Biochemist: Which surface of the target does this minibinder cover? The target is a Bet v I/Major latex protein domain-containing protein from Acorus.

Target sequence: MVAGVHTEEFTSTVSVEKLWKAGVDDAHNLLPTLLPHVITGVEVIEGSGGPGTLKKFTFTDVVEYKSLTDRVDIYDPANHLFKHSVVEGGLLGTKLKSLVFEIKVEAAGEGGCLVKVKAEYDSIDDSFPTAEEAAKITGNVVGMIKAVEGYLLAN

Starting binder, 87 residues: SERERIAARQAAVLAQLRSELNEFAAEVEAAGDESERGARIREQIAIFPGFLAYAEYELDPRMLELVRTLAREFRRDMRRYIRENRN

Structure prediction before any mutation:
């Protein structure tokens, strides 16, 4: 019963296909170059992008934790649905028992998209997260996608 | 509250930096520098919009100080670049 969900949405003038390709398919390659002051690297430990793929993110000192390892749970490019779990590091083991993100990209407006990000979590104790803390958890992923969007809009 | 003051300060810093980025981007484009130095400057300009968007979601004082530090370094580097390319 400590399970919780937080959802964020935003629209973009970038097409579904461009945002999906850069924000999901290429994100692990792009993020260290787009956010070098936050992310020092992303290493694919296992897999090639489909379910079971493991990716290790490493961070600068601006982030409260040094690394996390992410596992792809669902990769569905036909429906632009991506689901992934933190399986090691980050807030796992200290604040959360589990943390799962879902990214869905849908067509919206004339040639643009709607990006939906959902964080599903199970907390170690009831004091975490507050509503603000939950928004920050989801917001970190939203912020990364927005970094990719900003790059796409500038180029 | 303290959080509201931090958020307002962060928003003001980000807004000023976006304005400066647009000004520098226009000057760099006008310079038309096709050298490797010009390419590196354009790359730095291209990275900043994404970083500013990411920073928008952080209320951490450490992120705000990082933004301010990078803004000072960016201003120094861009103004030096523009000055040197006029001469």
């Amino acid at each position: 019963m400590v399970a919780g969900v937080h959802t964020e949405e935003f629209t973009s003038t970038v097409s579904v296909e461009k945002l999906w390709k850069a924000g999901v398919d290429d994100a692990h390659n792009l993020l260290p170059t787009l956010l070098p002051h936050v992310i020092t690297g992303v290493e694919v430990i296992e897999g090639s992008g489909g379910p079971g793929t493991l990716k290790k993110f490493t961070f600068t000192d601006v982030v409260e934790y040094k690394s996390l390892t992410d596992r792809v749970d669902i990769y569905d490019p036909a429906n632009h649905l991506f689901k992934h779990s933190v399986v090691e590091g980050g807030l796992l083991g200290t604040k959360l028992k589990s943390l799962v993100f879902e990214i869905k990209v849908e067509a919206a407006g004339e040639g643009g998209c709607l990006v939906k990000v959902k964080a599903e979590y199970d907390s170690i104790d009831d004091s975490f997260p507050t509503a603000e803390e939950a928004a920050k958890i989801t917001g970190n992923v939203v912020g990364m996608i927005k970094a990719v969007e900003g790059y796409l809009l500038a180029n | 509250s303290e959080r509201e003051r931090i958020a307002a300060r962060q928003a003001a810093v980000l807004a000023q930096l976006r304005s400066e980025l647009n000004e520098f981007a226009a000057e760099v484009e006008a310079a038309g520098d096709e050298s490797e130095r010009g390419a590196r400057i354009r790359e730095q300009i291209a990275i900043f919009p994404g970083f500013l968007a990411y920073a928008e979601y952080e209320l951490d004082p450490r992120m705000l100080e990082l933004v301010r530090t990078l803004a000072r370094e960016f201003r120094r580097d861009m103004r030096r670049y523009i000055r040197e390319n006029r001469n």

Structural biologist: It covers the target helix running through K136, G143 and K146, the neighbouring L35 to V38 loop, and another loop at D61 and V62. The binder's second and third helices make most of the contact. Every structure and every shift in binding we discuss comes from computation, not experiment.

Biochemist: The first step is A46P, in the binder's second helix. What happens?

Structural biologist: A46 has no lasting contact with the target. With proline, predicted binding is weaker, and the starting design remains the current lead. The variant cannot be placed reliably on the target, probably because proline, lacking a backbone amide hydrogen, disturbs the helix.

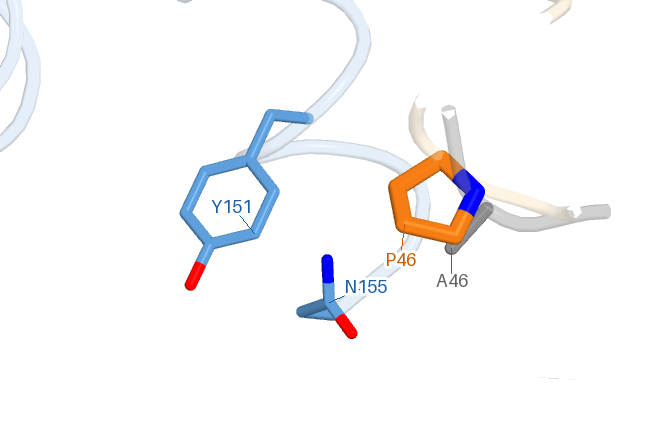
A46P, with the old side chain in gray, the new one in orange, and target Y151 and N155 in blue. Each close-up shows one of several predicted models, with close polar atoms joined by dashes; some don't hold up in repeat predictions, and the text doesn't count them.

Biochemist: What about E58F, in the loop after that helix?

Structural biologist: E58 forms a salt bridge with target K136. Predicted binding becomes stronger, making this the current lead. F58 rests against target N140, which also gains a hydrogen bond from binder Y54. Covering that surface with a ring may be worth more than an exposed charge pair.

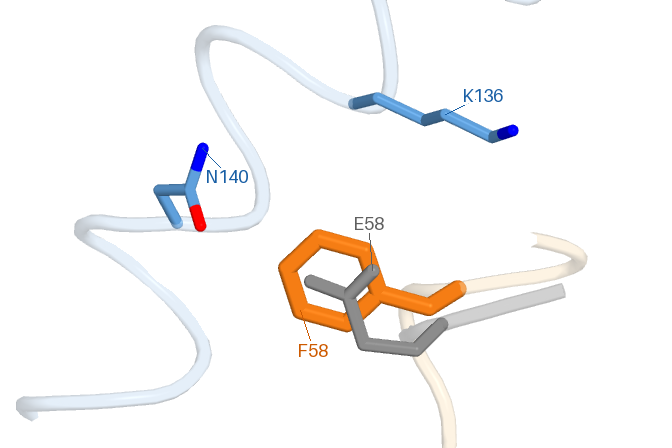
E58F beside target K136 and N140.

Biochemist: With F58 carried forward, how does F51S/D60L fare?

Structural biologist: F51, in the second helix, leans on target V38, while the loop residue D60 just grazes target K136. The pair gives far weaker predicted binding and is dropped. No dependable bound arrangement emerges. Serine may remove useful nonpolar bulk, or leucine may upset the loop, but the effects cannot be separated.

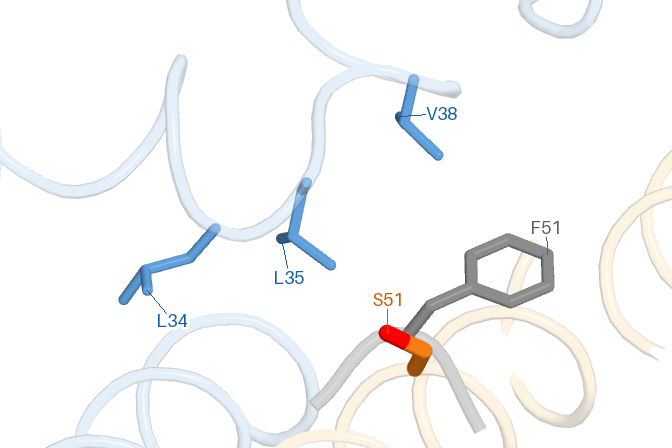
F51S near target L34, L35 and V38.

Biochemist: And F51I alone?

Structural biologist: This replaces the ring on target V38 with a branched aliphatic group. Predicted binding is about the same, so F51 stays. I51 touches target H37 instead, apparently trading one contact for a comparable one.

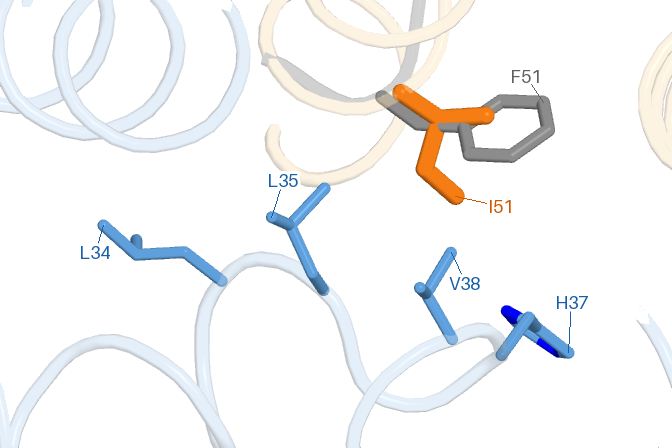
F51I with target L34, L35, H37 and V38.

Biochemist: What does Y54F do?

Structural biologist: Y54, in the second helix, nestles among target L35, V38, G143 and M144 and hydrogen bonds to N140. Removing its hydroxyl hardly alters predicted binding, and tyrosine is retained. F54 keeps the packing without the hydrogen bond, suggesting that the ring does most of the work.

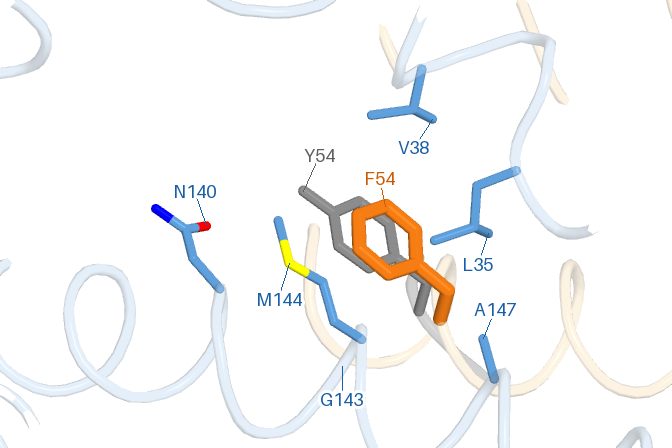
Y54F among target L35, V38, N140, G143 and M144.

Biochemist: How about I47T, earlier in that helix?

Structural biologist: I47 lies against target L34. Predicted binding holds level, and the current lead stands. Threonine still reaches L34, perhaps because it shares isoleucine's branched shape and keeps a methyl group.

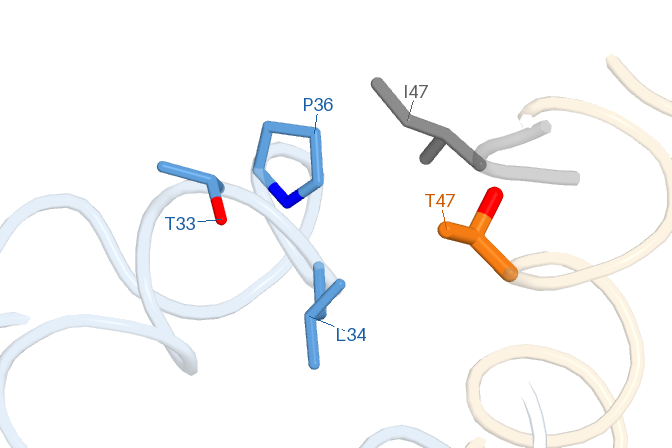
I47T near target T33, L34 and P36.

Biochemist: In the first helix, what comes of R3H?

Structural biologist: R3 lies against target E132 and forms a salt bridge with it. There is no real change in predicted binding, so arginine stays. H3 touches and hydrogen bonds to E132, so one polar interaction seems to stand in for another.

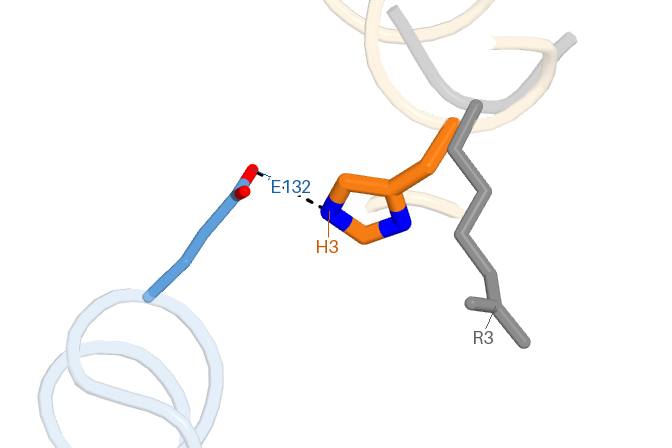
R3H beside target E132, with the old binder laid onto the new pose.

Biochemist: What about Y57W/R62Y?

Structural biologist: Y57, in the second helix, covers target G139, V142 and K146. R62, in the third, touches target V62 and hydrogen bonds to the backbone of D61. Predicted binding is weaker, and neither substitution is kept. W57 retains G139 and V142 but exchanges K146 for target E8, while Y62 finds no stable partner. Either the bulkier ring or the lost arginine contacts could be responsible.

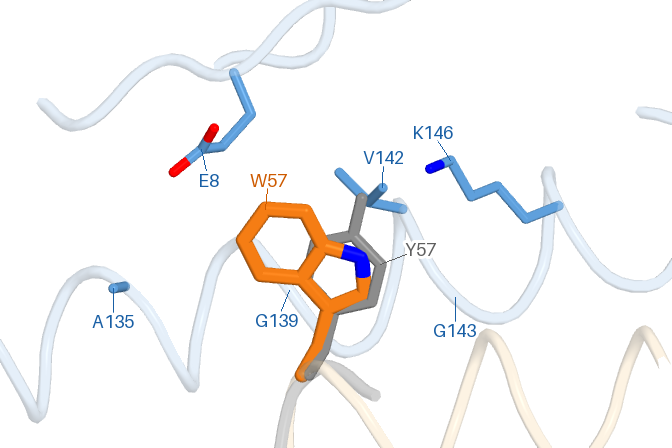
Y57W with target E8, G139, V142 and K146.

Biochemist: And A53N, in the second helix?

Structural biologist: A53 touches target K146. The step leaves predicted binding about where it was, so alanine remains. N53 keeps that contact and hydrogen bonds to the K146 backbone, while binder R3 comes close to the like charge of target K136. That repulsion, or the cost of stripping water from the amide, may offset the new bond.

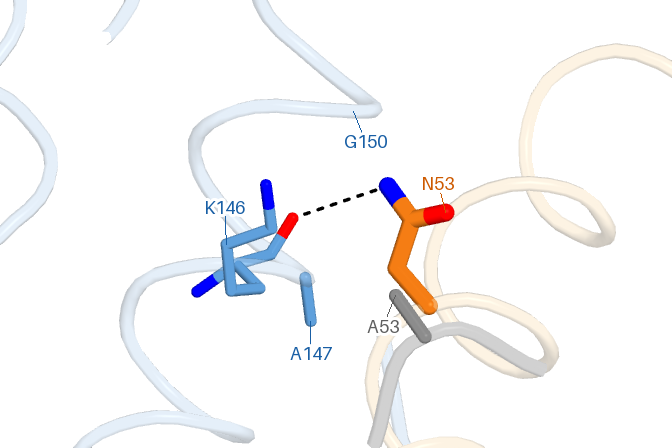
A53N next to target K146, A147 and G150.

Biochemist: What happens with F51L/M63E?

Structural biologist: F51 sits against target V38, and M63, in the third helix, against target V62. Predicted binding is essentially unchanged, and the pair is set aside. L51 meets target L35, while E63 keeps V62 and adds a salt bridge to target K136. Binder Y57 now touches and hydrogen bonds to target E8, but the Y54 hydrogen bond and F58 contact with target N140 disappear. Gains and losses may cancel.

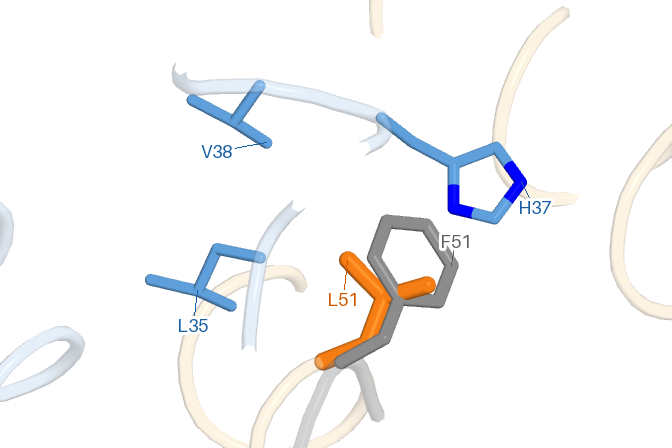
F51L near target L35, H37 and V38.

Biochemist: How does I47Y/Y54N turn out?

Structural biologist: I47 contacts target L34, and Y54 fills the patch of target L35, V38, G143 and M144 while bonding to N140. Predicted binding is much weaker, so both are discarded. The binder has no trustworthy placement. I suspect that small, polar asparagine cannot replace the ring, though a bulky tyrosine at 47 could also interfere.

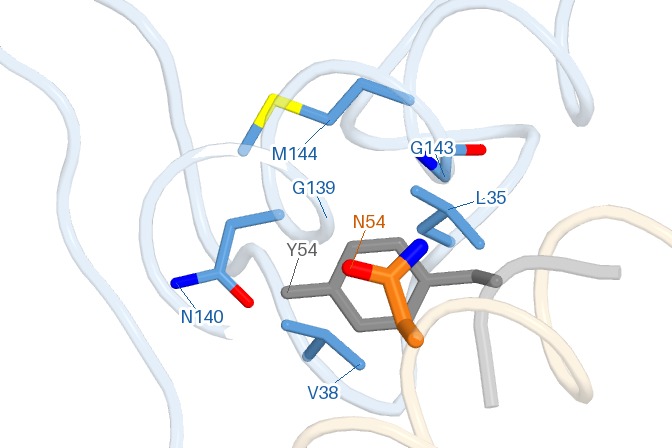
Y54N among target L35, V38, N140, G143 and M144.

Biochemist: What about M63Q?

Structural biologist: Methionine here rests on target V62. Glutamine gives similar predicted binding and is not adopted. It keeps the contact and hydrogen bonds to the V62 backbone. Binder Y54 gains packing with target N140 as F58 loses it, Y57 bonds to target E8, and R3 loses its salt bridge. This looks like an even reshuffling.

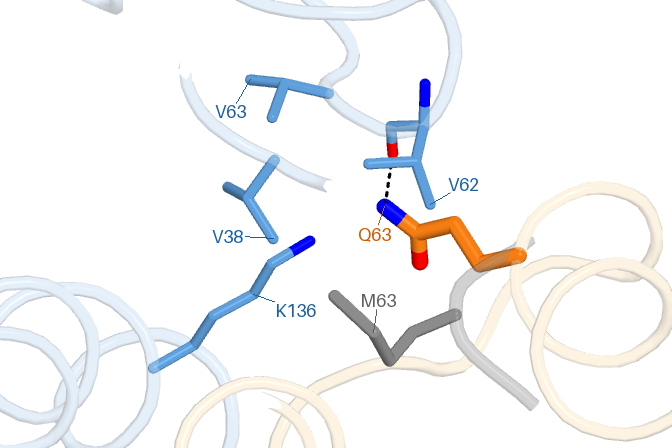
M63Q with target V38, V62, V63 and K136.

Biochemist: And R62A?

Structural biologist: That removes the arginine reaching target V62 and the D61 backbone. Predicted binding scarcely moves, and the current lead keeps R62. Alanine makes no persistent contact, so those interactions appear dispensable. Their loss alone is therefore an unlikely explanation for Y57W/R62Y.

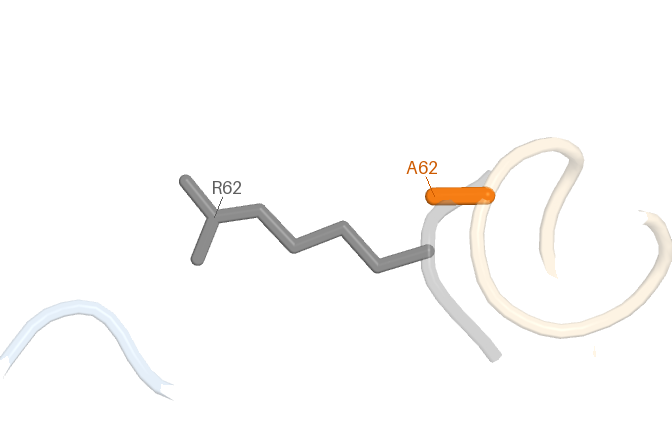
R62A, with the old binder laid onto the new pose and no target residue close enough to draw.

Biochemist: What does R3W do?

Structural biologist: It replaces the arginine paired with target E132. Predicted binding is again comparable, and R3 stays. Tryptophan touches E132 without a salt bridge. Together with R3H, this suggests that the charge pair contributes little.

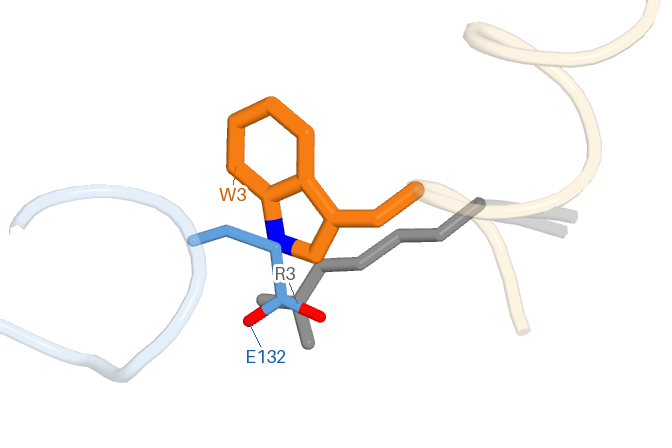
R3W beside target E132.

Biochemist: How about P49Y/M63E?

Structural biologist: P49, in the second helix, has no regular target partner, and M63 touches target V62. Stronger predicted binding makes this the current lead, with both substitutions joining E58F. Y49 also lacks a steady contact, while E63 keeps V62 and forms a salt bridge with target K136. Binder Y57 touches and hydrogen bonds to target E8, Y54 takes over packing against target N140 from F58, and R3 loses its packing with target E132. Removing proline may steady the helix, and the charge pair may help, but neither substitution is tested alone.

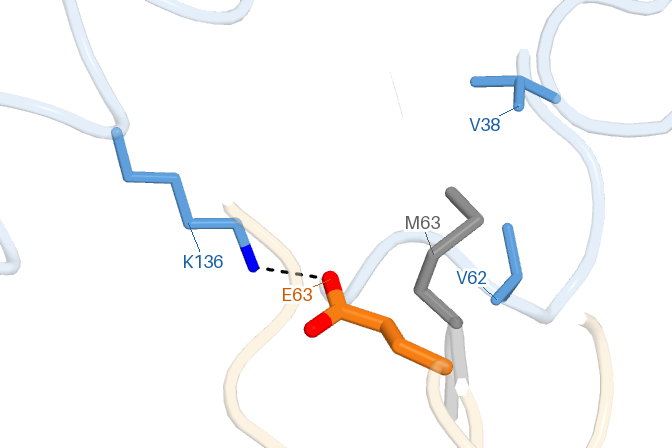
M63E with target V38, V62 and K136.

Biochemist: On that background, what does F51L do?

Structural biologist: F51 now only brushes target L35. With leucine, predicted binding is far weaker, so phenylalanine stays. L51 skims target L35 and V38, and binder Y57 loses its packing against target E8. These small changes do not explain so large a drop, especially as leucine is tolerated in F51L/M63E.

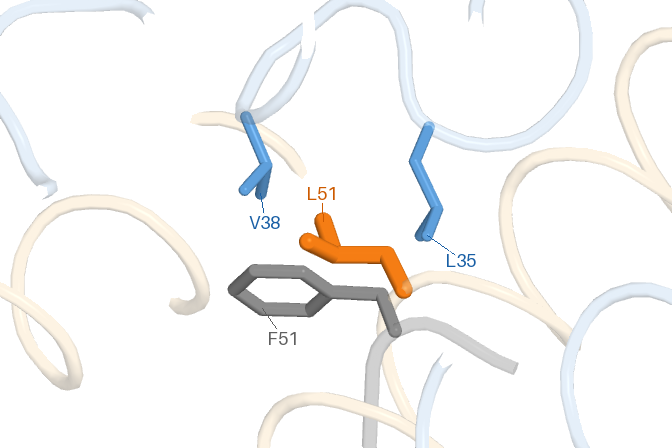
F51L near target L35 and V38.

Biochemist: And I47V?

Structural biologist: I47 still leans on target L34. Trimming it makes little difference to predicted binding, and isoleucine is kept. V47 touches target P36 instead, and binder R3 regains its packing with target E132. As with threonine, a smaller branched residue seems to be accommodated.

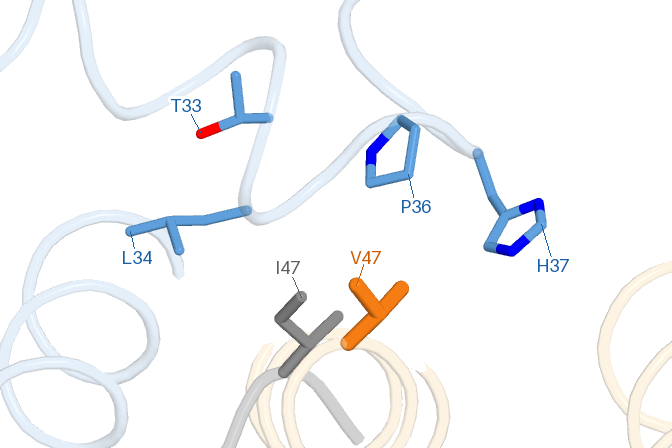
I47V with target T33, L34, P36 and H37.

Biochemist: What does F51I do on this background?

Structural biologist: Again, F51 has just a glancing contact with target L35. Predicted binding is far stronger, and this becomes the current lead. I51 settles against target P36, and the binder shifts. Binder E43 now touches and hydrogen bonds to target Y151, and I47 reaches target T33. Meanwhile A53 leaves target K146, and Y54 loses its contacts with target N140. Isoleucine branches closer to the backbone than leucine or phenylalanine, which may suit this new seating. Since the same substitution is neutral earlier, the benefit seems to depend on Y49, E63 or both.

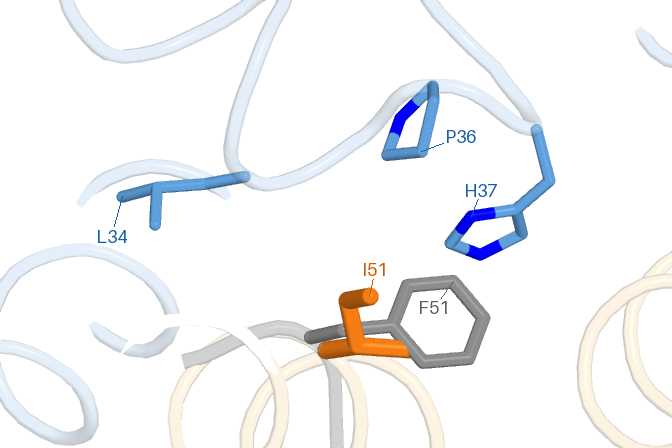
F51I near target L34, P36 and H37, with the old binder laid onto the new pose.

Biochemist: Which design is best overall?

Structural biologist: The one carrying P49Y/F51I/E58F/M63E. Its predicted binding is far stronger than the starting design's, and its interface is modelled with confidence.

Final binder: SERERIAARQAAVLAQLRSELNEFAAEVEAAGDESERGARIREQIAIFYGILAYAEYFLDPRELELVRTLAREFRRDMRRYIRENRN

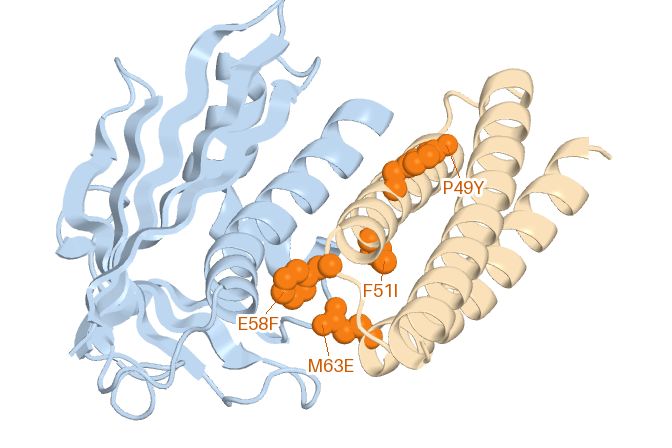
The whole final complex, with the target in pale blue, the binder in pale orange, and side chains that differ from the start as orange spheres.

Biochemist: So what does this target want from a binder?

Structural biologist: The predictions favor aromatic rings over the target helix, where glycines leave room for close approach. Binder Y54 spans target L35, V38 and G143, and phenylalanine serves about as well where tried. Y57 covers target G139, V142, G143 and K146 and bonds to E8. At 58, phenylalanine against target G139 and N140 is preferred to glutamate.

Along target T33 to P36, they favor branched side chains at binder 47 and 51. Position 47 accepts valine or threonine, whereas 51 is sensitive to context and does best as isoleucine once Y49 and E63 are present. That pair earns its place jointly, with Y49 ending up against target A154 and E63 against V62. Binder E43, A46 and I47 meet target Y151, and L66, V67 and L70 gather around target H37, though the third-helix cluster is untested. The arginines at 3 and 62 appear optional.

The predictions argue against proline at 46, leucine at 51 in the later background, and the pairs F51S/D60L, I47Y/Y54N and Y57W/R62Y. Overall, they favor well-fitted nonpolar packing over simply adding hydrogen bonds.